# Substitutions in a minibinder against a VOC domain-containing protein

The target is a VOC domain-containing protein from Betaproteobacteria.

Target sequence: MLPDLKLRHMGMFVWDIDKMAQFYQEVLGFLVTDKGFVRDHHVVFFSRDPKSHHQLVMETGRPPGSGPGYGLQQISFQVNDLKDLRLMHDLVSTRDDVTLIQTVDHGNSWSLYFRDPEVNRVEIYLDTPWHVEQPYLDMLDLTLSDEAIHQVTEQRLRDNPSRKPMQQWQHEMAERITLL

Starting binder sequence: SLTEEVLKDPAMKKVLLKILKDEGDLDAEFQNDPDEFIKDFLKVMEKYDPAYLKQIEKEIEKQKQ

Co-folded model of the target and the binder:
Amino acid sequence: MLPDLKLRHMGMFVWDIDKMAQFYQEVLGFLVTDKGFVRDHHVVFFSRDPKSHHQLVMETGRPPGSGPGYGLQQISFQVNDLKDLRLMHDLVSTRDDVTLIQTVDHGNSWSLYFRDPEVNRVEIYLDTPWHVEQPYLDMLDLTLSDEAIHQVTEQRLRDNPSRKPMQQWQHEMAERITLL
Amino acid sequence: SLTEEVLKDPAMKKVLLKILKDEGDLDAEFQNDPDEFIKDFLKVMEKYDPAYLKQIEKEIEKQKQ
């Protein structure tokens, strides 16, 4: 029997810790909670959760030639509603250090993707009212009203045999976790 | 430049997209406009990770043979 483990934080290597720390504070709302030195690498600790000293750690030493997706394929953050997703889309769209912006309908989430200043893939998303089997991907048009977005996704999922209400999927998952 | 060479050559575009998809790049997998994606991707990599571009250039040459 495994203990109850909680995923808490992750670390990333960066090329330019000052630039990256500033970006994650200004765009993703992190606070710096500590900084220091591990051998010859600078480290910076970040959190937005008062119960965690850090949710993110950056460390210098990302190698040249490491390419996009070094270490992790993406980092994801959740917002509460489409209003907040639009606000984030507008914010990142004004920045010169953000690239490759896309908006995606996953059926069980509405997502904004972009690349941070070191080309790491970042997702900002919210859950929809539905579950469908993943992978599922279609275009999200944030110029539509919230109601129209809801209707477009509902129509797309109508004939998907894996579709169920998100609350039902969550209840079923809670039962599976209880059996661990 | 590698960007100009790739954008002018349909075979190089196809090889580049395949390399990126094989490395698991989801933007390359699901892009709607290959020319715009390639232009933006290579421009970003040239600025931020030019050593990676050298590796990509060698891989394009290898796969074209």

All structures and effects on binding described here are computed predictions, not experimental measurements.

## 1. F37M and D49Y

Once F37M and D49Y are adopted, the binder is predicted to hold the target more loosely. Binder Phe37, in helix 4, has no steady target contact, but the loop residue Asp49 lies against target Trp15 and Gly65 and hydrogen-bonds to the backbone of Gly65 and Gly67. Tyrosine may be too bulky for this site, although the mutant yields no reliable complex in which to check.

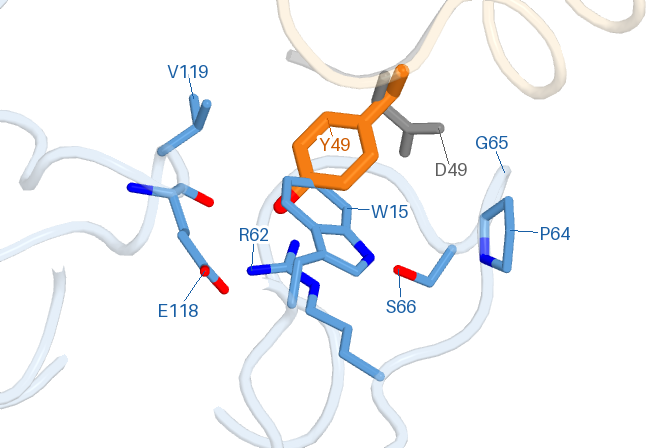
D49Y near target Trp15 and Gly65, overlaid on the parent's pose, with the old side chain gray, the new one orange and target residues blue. Only one of the repeated predictions is pictured each time, with dashes for its possible hydrogen bonds; only those that persist from model to model count as bonds in the text.

## 2. D27K and D49E

The predicted affinity of the D27K/D49E mutant falls behind that of the parent sequence. Asp27, in binder helix 3, forms salt bridges with target Arg115 and Arg121, which lysine would presumably repel. Glu49 keeps its charge but reaches farther than aspartate. The binding geometry becomes uncertain, and either substitution could be responsible.

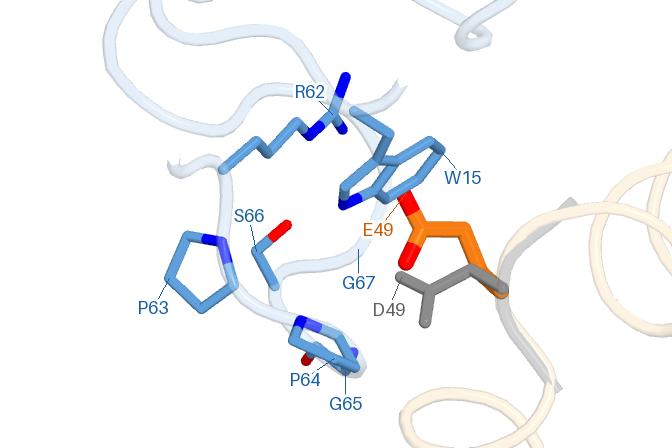
D49E overlaid on the parent's pose, beside target Trp15, Gly65 and Gly67.

## 3. Q31F and V44A

With Q31F and V44A in place, the target is predicted to be engaged better. Binder Gln31, in a loop, has no lasting contact, whereas Phe31 rests against target Leu100, Ile101 and Gln102. In helix 4, shortening Val44 to alanine keeps the contact with target Thr99 and gives up Val119. The newly covered surface is a plausible source of the gain, though the substitutions are not tested separately. This mutant becomes the parent sequence.

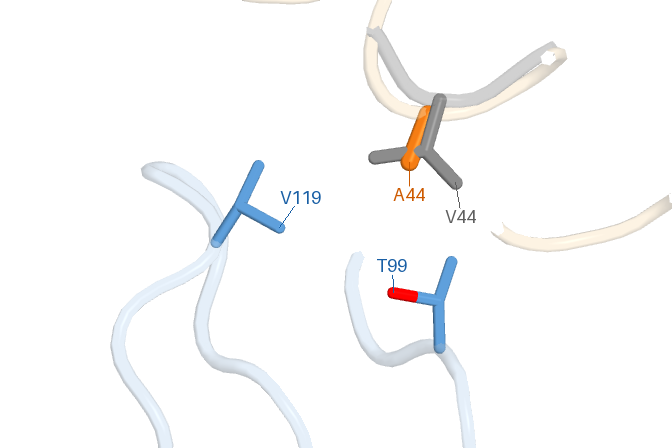
V44A beside target Thr99 and Val119.

## 4. D25E and D49S

Where D25E and D49S are made, predicted affinity drops steeply, and no dependable pose emerges. The binder's loop residue Asp25 pairs with target Arg115, and the longer glutamate may misplace that charge. Serine at 49 removes the carboxylate that suits the target's Gly65 loop, so both acidic sites are disturbed at once.

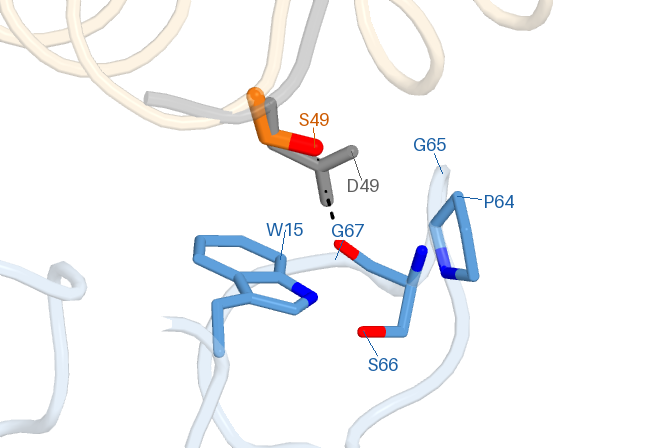
D49S near target Trp15, Gly65 and Gly67.

## 5. F30D and Y52F

Once F30D and Y52F are introduced, the binder is expected to bind more loosely. In helix 5, Phe52 preserves the contacts of Tyr52 with target Gly65, Gly67 and Pro68. In helix 3, Asp30 exchanges the packing of Phe30 on target Leu137 for a backbone hydrogen bond to Gln102. The salt bridges of binder Asp25 and Asp27 also vanish, which probably outweighs the new bond.

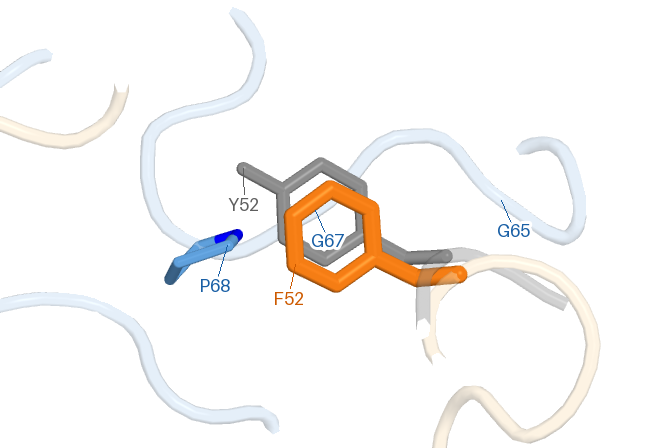
Y52F beside target Gly65, Gly67 and Pro68.

## 6. N32A and D49R

The computed affinity of the N32A/D49R mutant comes out far behind the parent's. Binder Asn32, in a loop, touches target Met139 and makes a backbone hydrogen bond with Gln102. Alanine trims that side chain, while Arg49 puts a long cation where a short anion meets the target backbone. The reversal seems the harsher change, but no credible complex is available to confirm it.

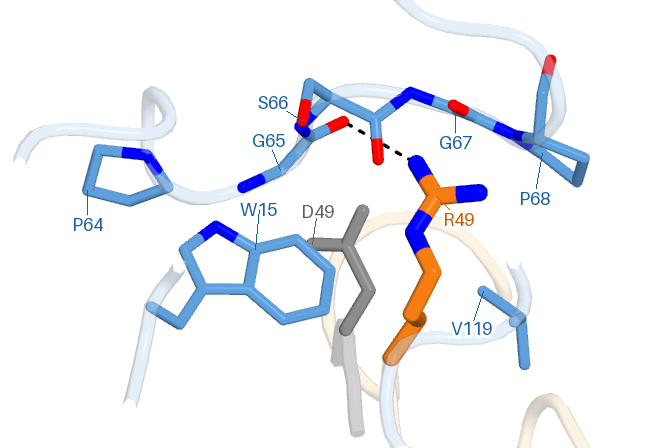
D49R near target Trp15 and the loop from Pro64 to Pro68.

## 7. L26I and A44R

With L26I and A44R in place, modelled engagement is much worse, and the binder's placement is unresolved. Leu26, in binder helix 3, lies against target Arg121, and isoleucine changes only its branching. Arginine at 44 is more drastic, since it may not fit where alanine sits close to target Thr99.

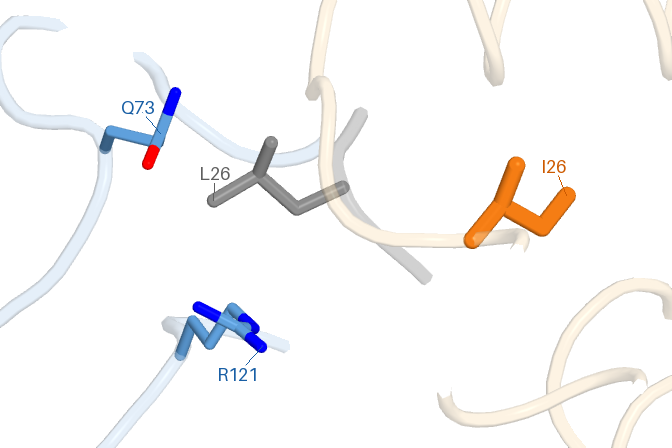
L26I overlaid on the parent's pose, near target Gln73 and Arg121.

## 8. D49S and Q55L

Where D49S and Q55L are made, predicted affinity slips. Binder Ser49 still touches target Trp15, but bonds to the backbone of Ser66 instead of Gly65 and Gly67. Leu55, in helix 5, only grazes Gly65, as glutamine does. Binder Tyr48 gains contacts with target Trp15 and Lys19, but Ala51 leaves Pro64 and Lys47 approaches the like-charged Lys19. Serine thus appears to be an incomplete replacement for aspartate.

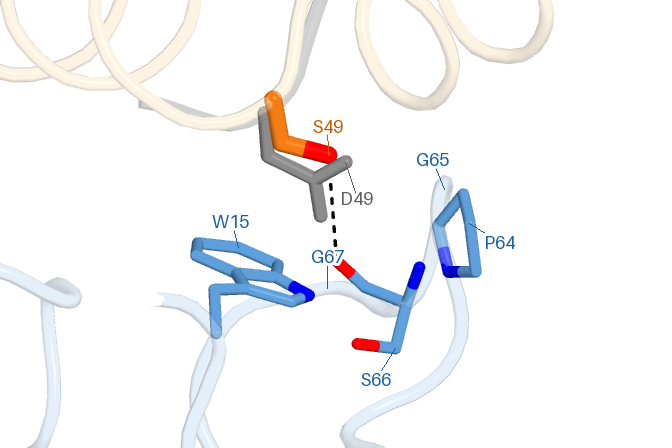
D49S beside target Trp15, Gly65, Ser66 and Gly67.

## 9. M45W and K47N

Once M45W and K47N, both in helix 4, are adopted, predicted binding loosens. Binder Trp45 keeps methionine's contacts with target Pro68 and Val119 and adds Trp15 and Gly67, while Asn47 loses a glancing contact with Asp96. The large ring may displace its neighbors: binder Tyr48 moves from Val119 to Trp15 and Lys19, Asp49 loses its bond to Gly67, and Ala51 leaves Pro64.

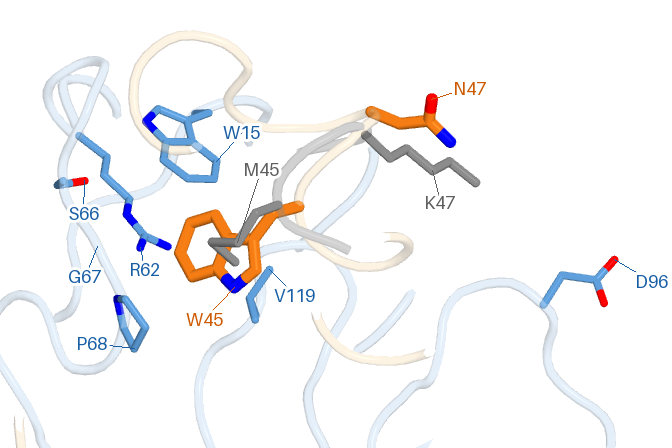
M45W and K47N with target Trp15, Gly67, Pro68, Asp96 and Val119.

## 10. G24L and D25A

The predicted affinity of the G24L/D25A mutant falls far behind, with no trustworthy pose. Binder Gly24 only brushes target Gln73, and leucine may crowd the site or restrict the binder's loop. Alanine at 25 cannot form the salt bridge with target Arg115.

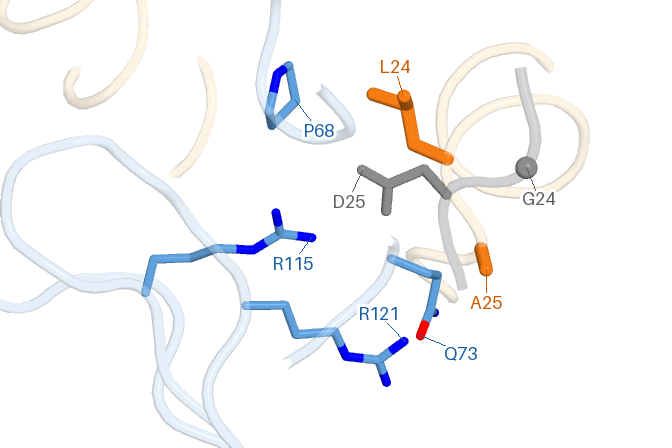
G24L and D25A near target Gln73, Arg115 and Arg121.

## 11. F30W, N32M, A44I and M45Y

With F30W, N32M, A44I and M45Y in place, the target is predicted to be engaged less well. Binder Trp30 and Met32 reproduce their predecessors' contacts. Ile44 additionally reaches target Leu100 and Val119, and Tyr45 reaches Gly67, but binder Tyr48 loses Pro117 and Val119. Extra bulk on helix 4 may merely trade one contact for another.

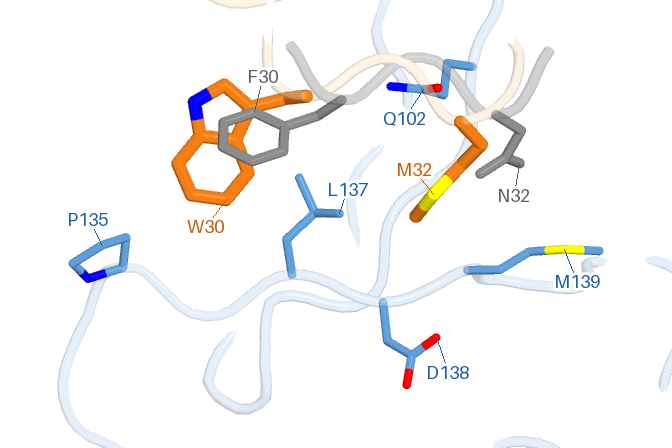
F30W and N32M beside target Gln102, Leu137 and Met139.

## 12. F37Y and K47R

Where F37Y and K47R are made, computed affinity declines. In this parent sequence, binder Phe37 rests on target Leu100, and tyrosine does the same. Arg47 hydrogen-bonds to the backbone of target Asp96 but comes close to Lys19. Repulsion between these cations may cancel the benefit of the bond.

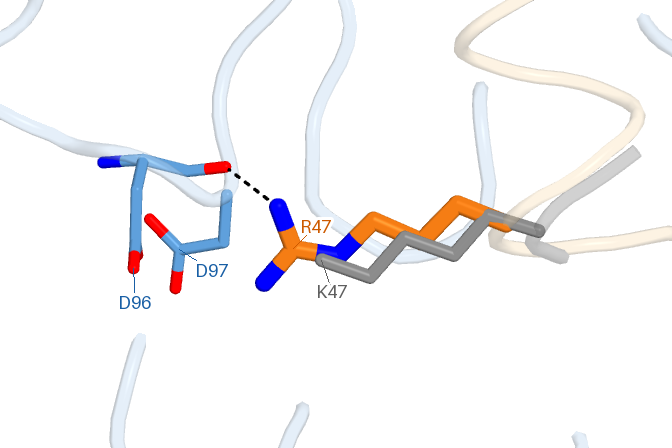
K47R near target Asp96 and Asp97.

## 13. G24A, F30Y, N32D and F37L

Once G24A, F30Y, N32D and F37L are adopted, the binder is predicted to bind far more loosely. The substitutions alter the residues facing target Gln73, Leu137, Gln102 and Leu100, respectively. Each is chemically modest, yet together they leave no convincing pose, and the contacts do not reveal why.

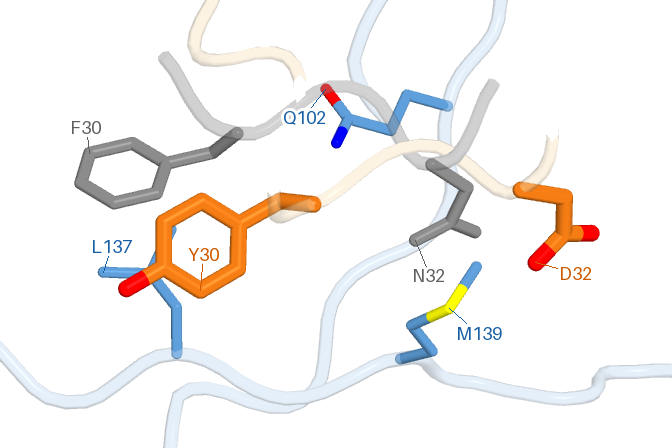
F30Y and N32D near target Gln102, Leu137 and Met139.

## 14. Y48A and Q63E

The predicted affinity of the Y48A/Q63E mutant comes out ahead of the parent's. In binder helix 4, Tyr48 lies on target Pro117 and Val119, whereas Ala48 touches Trp15. Binder Met45 now reaches target Gly67, and Asp49 adds a hydrogen bond to the Ser66 backbone. Removing the ring plausibly lets this region settle closer. Position 63, in helix 5, makes no steady contact before or after, though its charge could matter. Both substitutions are carried forward.

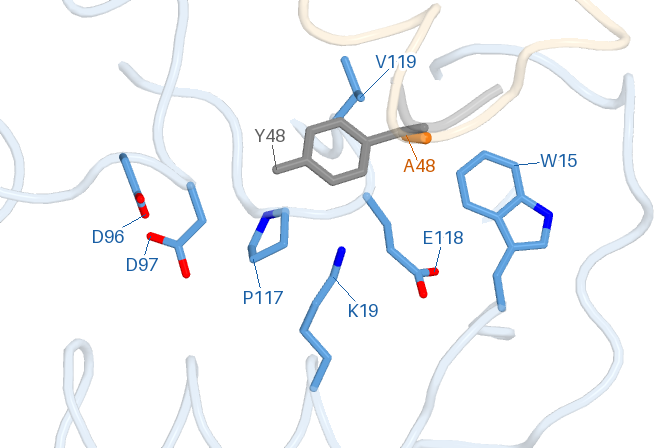
Y48A among target Trp15, Pro117 and Val119.

## 15. L26I, F30M, D40Q and K58A

With L26I, F30M, D40Q and K58A in place, modelled engagement improves. Binder Ile26 packs against target Gln73, where Leu26 only skims Arg121. In helix 4, Gln40 keeps aspartate's packing on target Leu100 and the bond to its backbone, but leaves Thr99. Met30 makes only light contact with target Gln102 and Leu137, binder Asn32 leaves Met139, and position 58, in helix 5, remains out of contact. These changes do not clearly explain the gain, but the tolerance of Ile26 points to Arg44 as the likelier problem in mutant 7. All four substitutions enter the parent sequence.

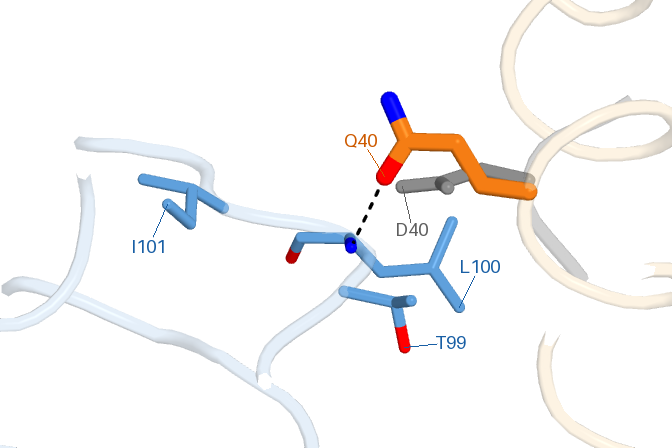
D40Q beside target Thr99, Leu100 and Ile101.

## 16. D25G and F37M

Where D25G and F37M are made, predicted affinity slips. Binder Met37 still touches target Leu100, and Gln40 regains Thr99, but Gly25 cannot pair with Arg115. The binder also loses the packing of Ile26 on Gln73 and of Asp27 on Arg121, along with the hydrogen bond from Asn32 to Gln102.

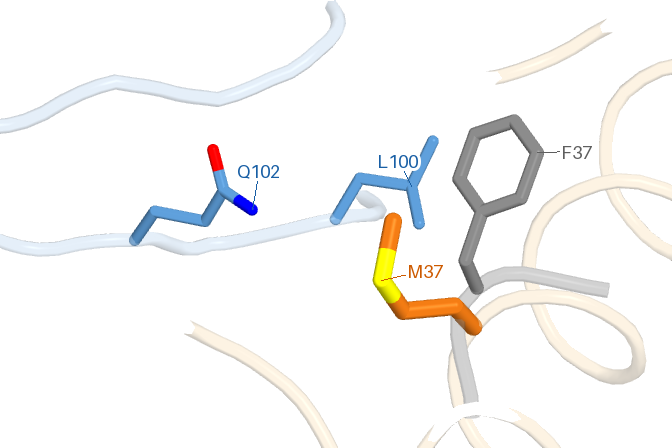
F37M beside target Leu100 and Gln102.

## 17. A11K and D25G

Once A11K and D25G are adopted, the binder is expected to bind more loosely. Position 11, in binder helix 2, has no steady target contact with either residue. Gly25 again forfeits the salt bridge to target Arg115, and the same losses recur at binder Ile26, Asp27 and Asn32. This repetition suggests that Asp25 helps position the whole segment.

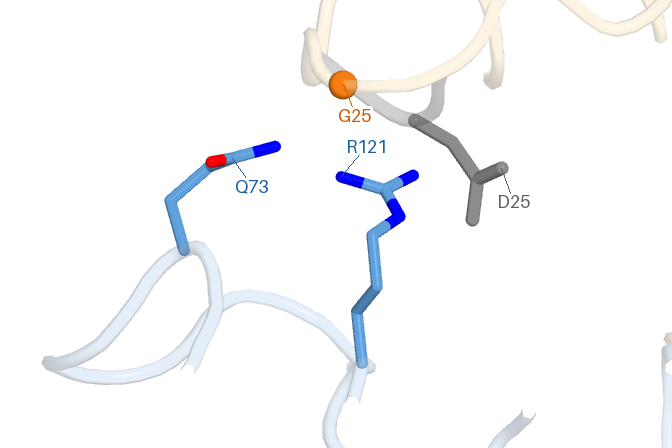
D25G near target Gln73 and Arg121, with the parent binder overlaid on the new pose.

## The resulting design and what the target favors

The best design is mutant 15, which combines L26I, F30M, Q31F, D40Q, V44A, Y48A, K58A and Q63E. It has a confidently modelled interface and is predicted to bind far better than the starting binder.

Final sequence: SLTEEVLKDPAMKKVLLKILKDEGDIDAEMFNDPDEFIKQFLKAMEKADPAYLKQIEAEIEKEKQ

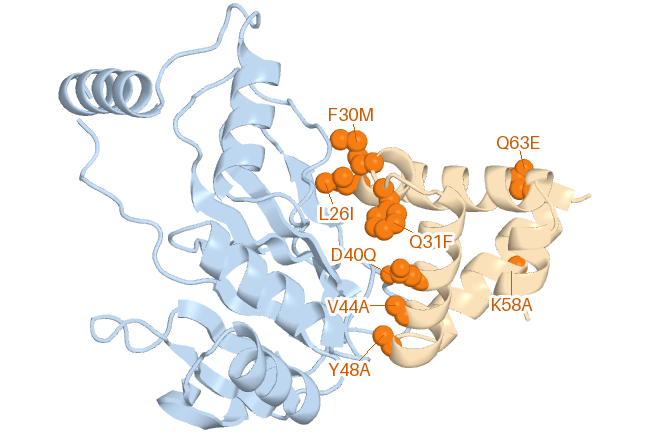
The final complex, with the target pale blue, the binder pale orange and side chains that differ from the start as orange spheres.

The predictions favor short acidic side chains at two sites: binder Asp25 and Asp27 against target Arg115 and Arg121, and Asp49 against the backbone from Gly65 to Gly67. Every mutant that replaces one of them fares worse, even with glutamate, although each carries another substitution too.

Around these sites, the models favor nonpolar packing: binder Ile26 on target Gln73, Phe31 and Phe37 on Leu100, and Phe41, Met45 and Tyr52 on Pro68. Binder Asn32 and Gln40 add hydrogen bonds to target Gln102 and Leu100. Alanine appears to suit positions 44 and 48, facing target Thr99 and Trp15.

The predictions discourage added bulk at binder positions 44 and 45, arginine at 47 near target Lys19, and, more tentatively, replacement of Gly24. Added contacts do not appear to help when they come at the expense of the aspartates' bonds.